Fitting a small helical binder to a DUF4351 protein

How does a binder grip a helical surface where glycine and alanine offer little side chain to hold, and greasy methionines lie close to charged residues? That is the problem posed by this DUF4351 domain-containing protein from Beggiatoa. All structures and outcomes here are computed, and no statement about binding comes from an experiment.

Target sequence: MLAERVAIWYEEGVQKGMQAGMQAGMQEGLLKGIQQGREEGREQGREQGLMEGQATGIKNAMLAVLTMRFGKVSPVLQQAINDIHEITQLEDLMRQAVIIDSLTTFQQLIHSTNH

Starting binder sequence: LKEEIALAEVAIKALKQSFLDFKLAEELKATGTEGDPEAEDAILKRLIKAYEPVEEKMKRKMAEIKADPNLTRETFIDRFLEAFFESMDVAFAL

Structure prediction before any mutation:
């Protein structure tokens, strides 16, 4: 009973974070890749999909970690994370999601790095 | 340290779910079978099988990291993130 309720909470939190991040990240990333068509070669379409998937994966893992550590992540913070496209920036923020002391400090970090 | 291990497990589960959700959506759109539960099930089963080597390697890496007698919070986090990003790169190249 308790273990089942904890599992439902955990899966629900992960699922909600992944659904929001996946939907926003996939739509924006795919559209930017297609619309920015300045990159040569349709041969690179698989490369763009790979990068968008990687970004979505980091974002969802980051949200799952933050949710486990701090509880609910606000829609404002979720959107701020979803707006980040640079993989190295996302990797840095993933490390911070694991080590940082508070969600407020994490949000301030995103604001300063997102310019 | 136990908290960091639990966070790593959460992140690892999120990576697998992100791979499955992203690749499923990509393939359903490409095949025009969105909303077809048989197509969803078949694609998902194949993706789960394709992910197995990535998942197994990550489990071995985590076991190696946890077995280090000199393990600190910082070295655990560094080694976990290295393995996590490597697994992510491999998974999304599938």
């Amino acid at each position: 009973m308790l273990a089942e309720r904890v599992a439902i909470w955990y899966e629900e939190g992960v699922q909600k974070g992944m659904q929001a991040g996946m939907q926003a990240g996939m739509q924006e990333g795919l559209l930017k890749g297609i619309q920015q068509g300045r990159e040569e070669g349709r041969e690179q379409g698989r490369e763009q999909g790979l990068m968008e998937g990687q970004a979505t994966g980091i974002k969802n893992a980051m949200l799952a970690v933050l949710t486990m550590r701090f509880g609910k992540v606000s829609p404002v913070l979720q959107q701020a994370i979803n707006d980040i496209h640079e993989i190295t920036q996302l990797e840095d923020l993933m490390r911070q999601a694991v080590i940082i002391d508070s969600l407020t400090t994490f949000q301030q970090l995103i604001h300063s790095t997102n310019h | 340290l136990k908290e960091e291990i639990a966070l790593a497990e959460v992140a690892i589960k999120a990576l697998k779910q992100s791979f499955l959700d992203f690749k499923l959506a990509e393939e359903l759109k490409a095949t025009g079978t969105e909303g077809d539960p048989e197509a969803e099930d078949a694609i998902l089963k194949r993706l789960i099988k394709a992910y197995e080597p990535v998942e197994e390697k990550m489990k071995r890496k985590m076991a190696e990291i946890k077995a280090d007698p000199n393990l600190t919070r910082e070295t655990f986090i560094d080694r976990f993130l290295e393995a996590f990003f490597e697994s992510m790169d491999v998974a999304f190249a599938l």

The 94-residue binder meets the target with its first and third helices. Each step makes replacements in the binder's parent sequence, the best so far, and is judged against it.

What does V10W/Q17Y do in the first helix? It ranks far worse. Binder V10 packs against target A64 and M68; tryptophan keeps these and reaches target M22. Y17 grazes target Y10 and I34, where glutamine has no steady partner. The binder shifts, perhaps to accommodate the rings, so added contact need not mean better fit.

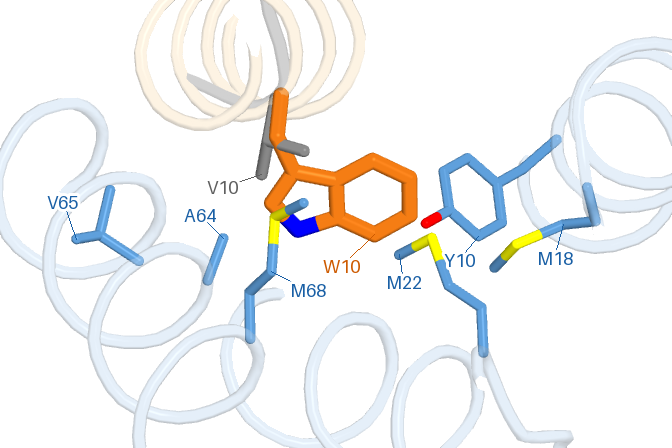
V10W near target M22, A64 and M68, with the old binder overlaid on the new pose; old side chains are gray, new ones orange and target residues blue. Dashes in these pictures mark polar contacts in a single prediction; the text goes by what most predictions agree on, which may be fewer bonds.

How does I77D/F92Q fare in the third helix? It ranks far lower. In the parent, binder I77 lies against target V98 and I99, and F92 against target G53 and Q54. The variant has no reliable pose, plausibly because both ends of the helix lose nonpolar packing.

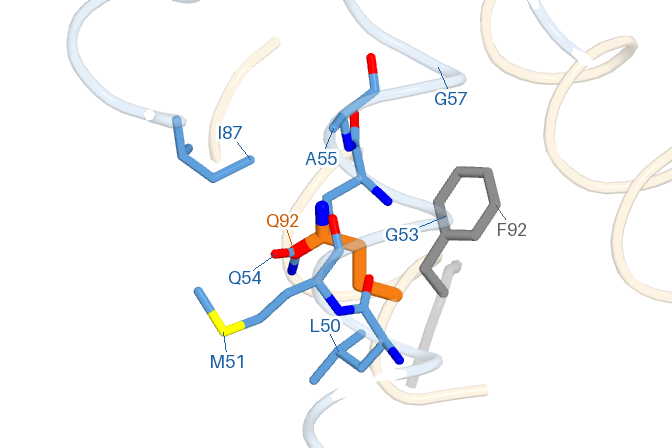
F92Q, overlaid on the earlier pose, near target G53, Q54 and G57.

What about F92L alone? It is expected to reduce affinity. Leucine still touches target G53 and Q54, and binder L7 gains target V65. A flat ring probably covers the backbone exposed at a glycine better than a branched side chain does.

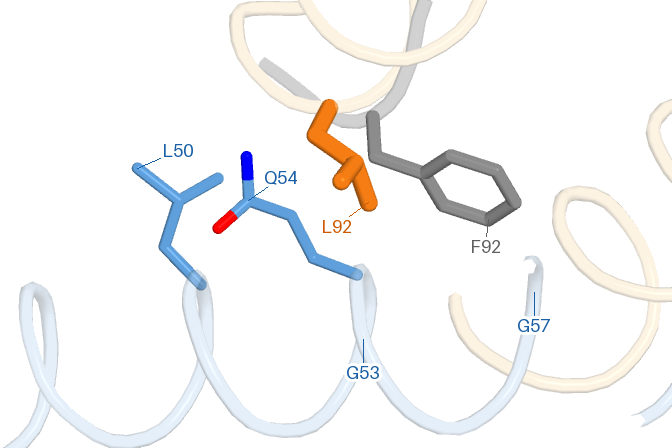
F92L beside target L50, G53, Q54 and G57.

Where does A25L/D78M rank? Lower than the parent. Binder position 25, in the first helix, has no steady contact either way. In the third, D78 forms a salt bridge with target R95, whereas methionine finds no partner. Losing that charge pair is the likelier cause, though neither replacement is tested alone.

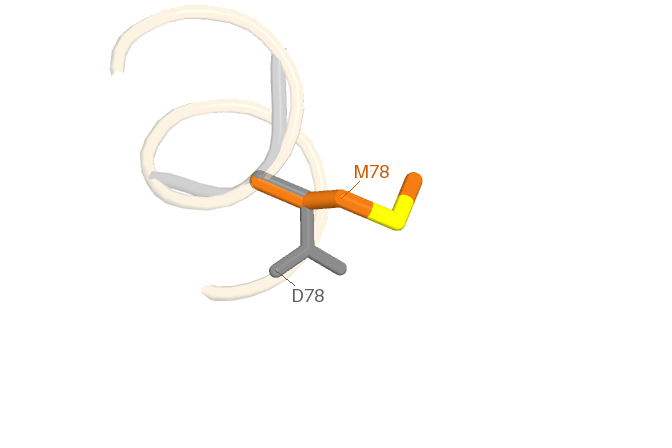
D78M, with the old binder overlaid on the new pose and no target residue close enough to draw.

What follows from Q17V/F85L? It is predicted to destabilize the complex greatly. Binder F85 packs against target I58, E91 and M94, but the variant docks differently, with L85 on target R95 and V98 and V17 on target L30 and I34. The ring may help set the binder's position.

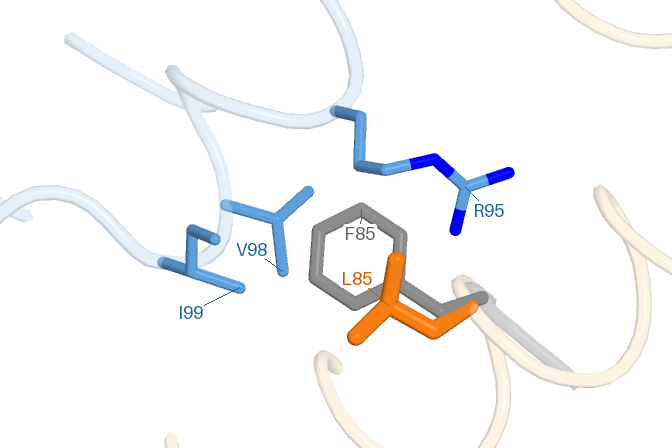
F85L near target R95, V98 and I99, with the old binder overlaid on the new pose.

How does F22L/F85V compare? It ranks much worse. Binder position 22, in the first helix, trades target E52 and G53 for T56, while V85 retains only target E91. As the pose shifts, binder F84 loses target M94. Smaller side chains apparently cannot fill the same space, despite new contacts by binder L7 and I77.

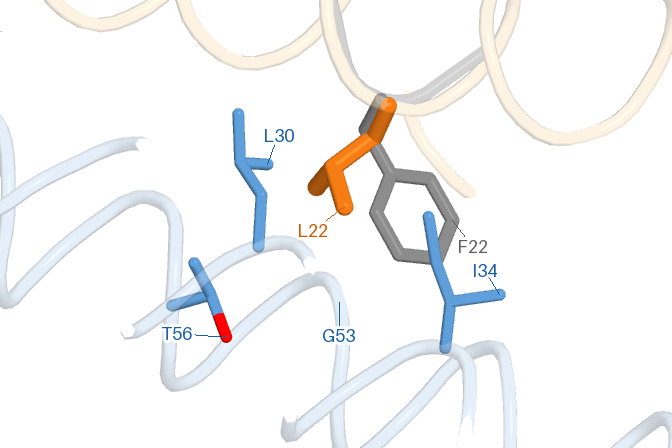
F22L near target G53 and T56, with the old binder overlaid on the new pose.

What happens with A11Y/F84K? A large reduction in affinity is expected. Binder A11 lightly touches target A61, V65 and M94, and F84 packs against the same A61 and M94. No dependable pose emerges; crowding by tyrosine or a charge in this nonpolar patch could each be responsible.

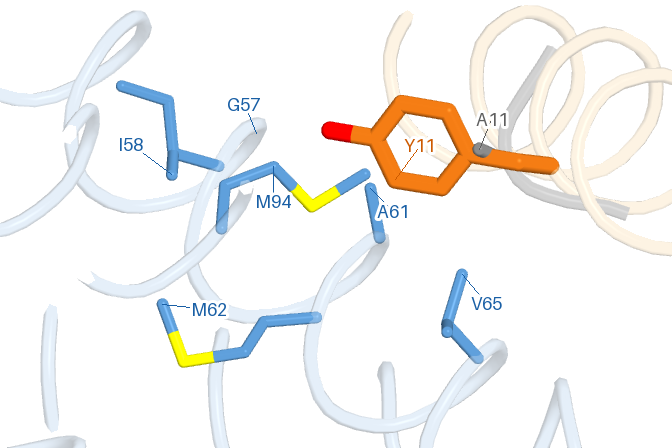
A11Y, overlaid on the earlier pose, near target A61, V65 and M94.

And V10K/Q17Y? This pair ranks far lower. Lysine still lies against target A64 and M68, Y17 has no steady partner, and binder F85 loses target I58 in a shifted pose. Charge may suit this patch poorly, but Y17 is shared with the V10W variant and could contribute to both results.

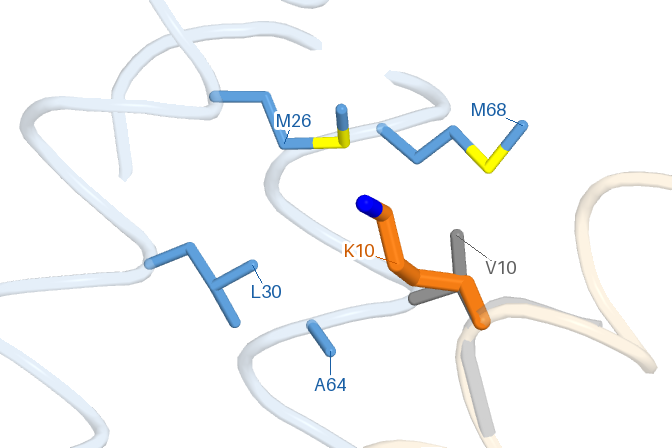
V10K near target A64 and M68, with the old binder overlaid on the new pose.

What is the effect of I5V/D89S? It is expected to enhance affinity and becomes the parent sequence. Binder position 5, in the first helix, makes no steady contact either way. In the third, D89 hydrogen-bonds to target Q54, while serine only brushes target L50 and Q54. Shedding a charge at the interface might help, but the contacts do not explain the gain.

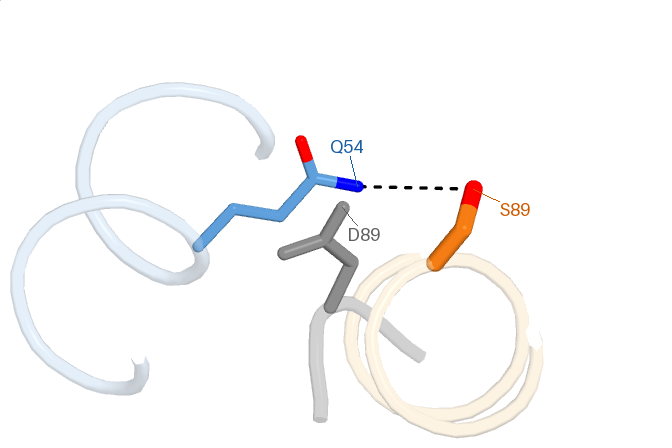
D89S beside target Q54.

How does the new parent respond to F85L/F92L? The variant ranks far worse. L85 keeps target I58 and E91 but loses M94, and L92 stays on target G53 and Q54. The pose shifts and binder F22 loses target G49. As with F92L alone, being nonpolar seems insufficient without the ring's shape.

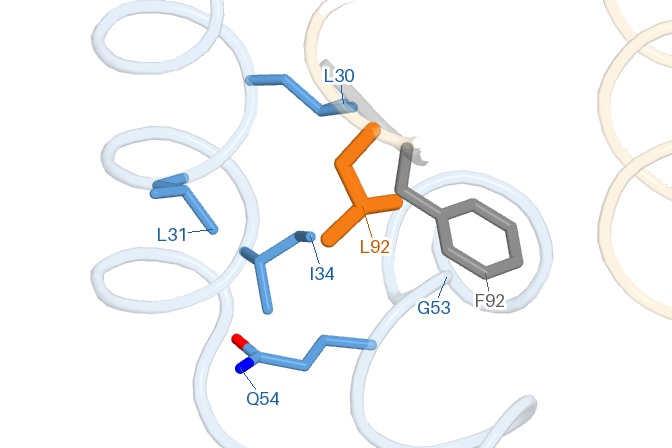
F92L near target G53 and Q54, with the old binder overlaid on the new pose.

What does A14S/L81Q bring? Strong destabilization of the complex is predicted. Binder A14, in the first helix, rests on target A61, and L81, in the third, on target M94 and R95. In a different pose, serine adds target G57 and N60, while glutamine hydrogen-bonds to target R69 and the backbone of V98. These bonds apparently do not repay the lost nonpolar fit.

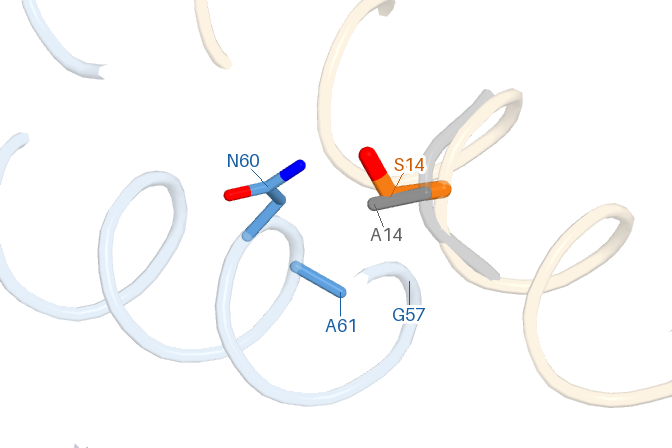
A14S near target G57, N60 and A61, with the old binder overlaid on the new pose.

Where does Q17L/F22D land? It ranks much lower. Leucine firms up glutamine's faint contact with target V6 and Y10. However, binder F22 covers target G49, E52 and G53, and aspartate merely grazes G53 in a shifted pose. Lost packing and repulsion from target E52 are plausible causes.

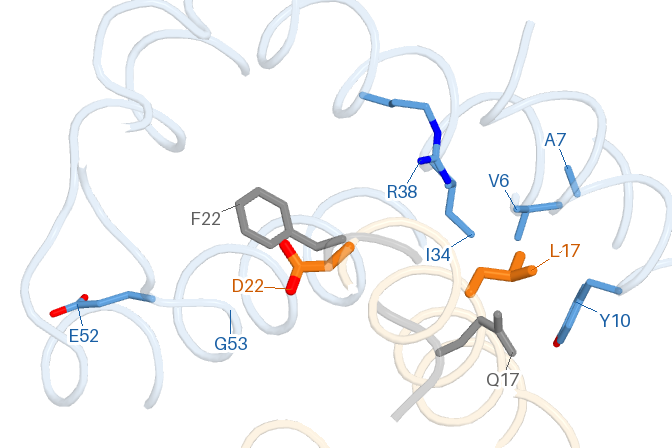
Q17L/F22D with target V6, Y10, E52 and G53.

What does M88N do in the third helix? It is predicted to stabilize the complex and is carried forward. Methionine packs against target Q54, G57 and I58; asparagine instead hydrogen-bonds to the backbone of Q54. Binder F92 gains target G57, although F85 loses target I58. The short amide may supply a well-placed bond while letting the nearby ring settle.

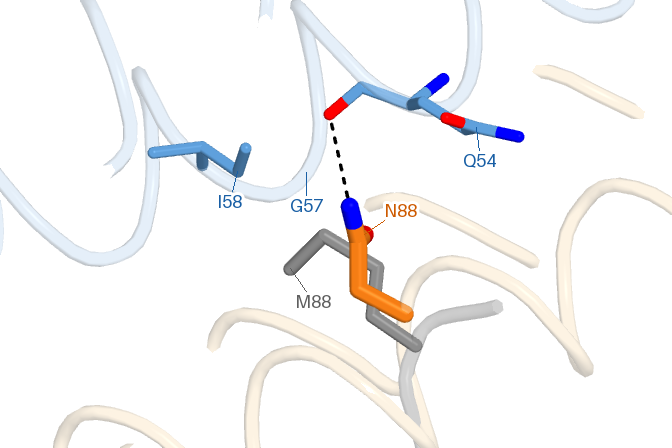
M88N beside target Q54, G57 and I58.

How does K49E/K57R fare in the second helix? It ranks about the same, so the parent stays. Neither binder position touches the target steadily, before or after, which probably explains why even a charge reversal matters little. Binder F22 loses target G49 without evident cost.

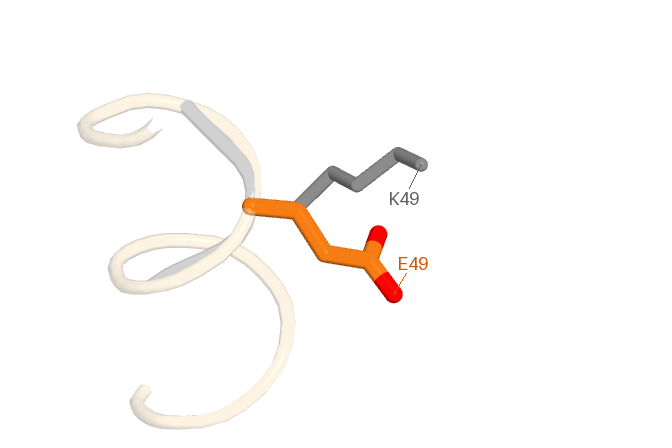
K49E, with the old binder overlaid on the new pose and no target residue close enough to draw.

What about S87A? Predicted affinity is essentially unchanged, and the replacement is not kept. Although it sits in the binder's third helix, neither serine nor alanine has a steady target partner. Binder F22 again loses target G49, suggesting that this contact is marginal.

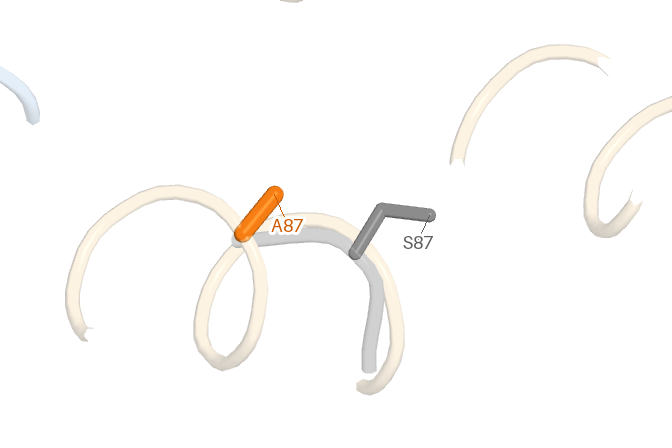
S87A, with no target residue close enough to draw.

How does I77F compare? It ranks level with the parent and is not adopted. Phenylalanine keeps target V98 but gives up I99, and binder D78 loses its salt bridge to target R95. Either the ring compensates, or that bridge matters less than A25L/D78M suggests.

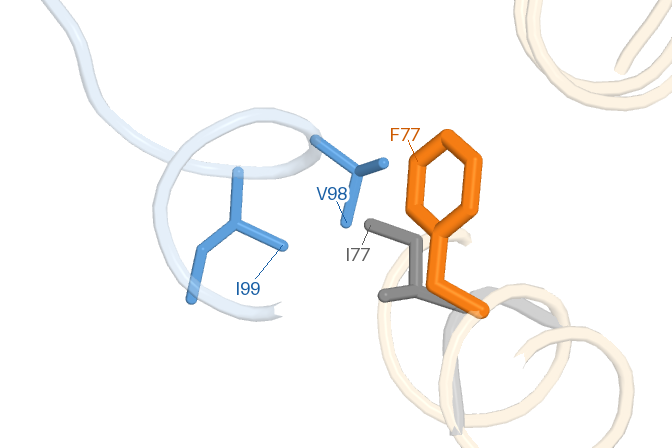
I77F near target V98 and I99, with the old binder overlaid on the new pose.

What happens with A11F alone? It is expected to reduce affinity sharply. Where alanine only grazes target A61, V65 and M94, phenylalanine packs against them and V98. The pose shifts: binder F84 gains target M94 and S89 bonds to target Q54, but I77 loses target I99. The ring probably wedges the helices out of their preferred fit, as tyrosine may in A11Y/F84K.

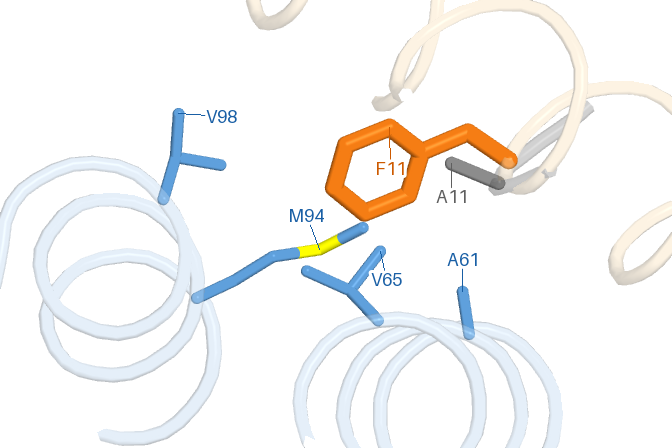
A11F near target A61, V65, M94 and V98, with the old binder overlaid on the new pose.

What comes of E4P/D41H? It ranks higher and becomes the parent sequence. Neither binder position, in the first and second helices respectively, contacts the target steadily before or after. The pose shifts, perhaps through a change in the binder's own shape or charge, but the contacts offer no explanation.

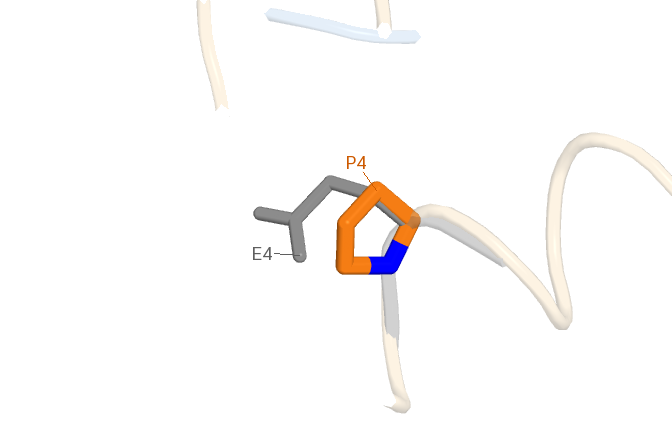
E4P, with the old binder overlaid on the new pose and no target residue close enough to draw.

The best design overall carries E4P/I5V/D41H/M88N/D89S. It ranks far better than the start, with a confidently predicted interface, although binder R73 sits near the like-charged target R69.

Final binder sequence: LKEPVALAEVAIKALKQSFLDFKLAEELKATGTEGDPEAEHAILKRLIKAYEPVEEKMKRKMAEIKADPNLTRETFIDRFLEAFFESNSVAFAL

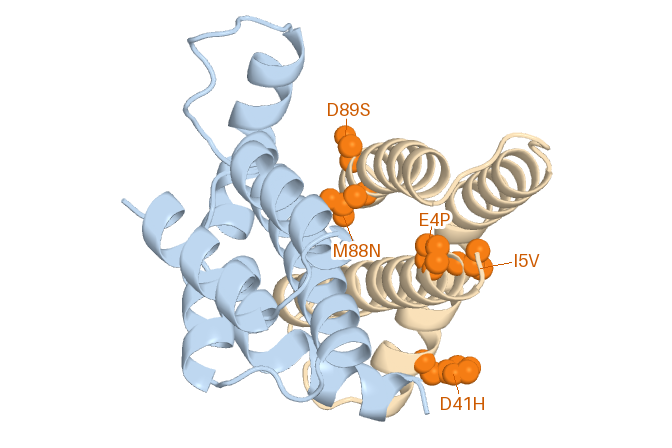
The final complex, with the target pale blue, the binder pale orange and side chains that differ from the start as orange spheres.

For this target, the predictions favor aromatic rings at binder positions 22 and 92, over the glycine-rich stretch around target G53, and at 84 and 85, against target A61 and M94. They favor nonpolar side chains at 7 and 10 by target M68, at 77 by target V98 and at 81 by target M94, with small alanines at 11 and 14 facing target A61. Much of this rests on paired replacements; the ring at 92 and the small residue at 11 have direct support.

Polar groups are favored at particular places, most clearly binder N88 against the backbone of target Q54. The final model also retains binder S18 bonded to target N60 and D78 paired with target R95. The predictions discourage bulk at 11, trimming the rings and putting charge into the nonpolar patches. Extra contacts that come with a displaced binder often accompany a worse rank.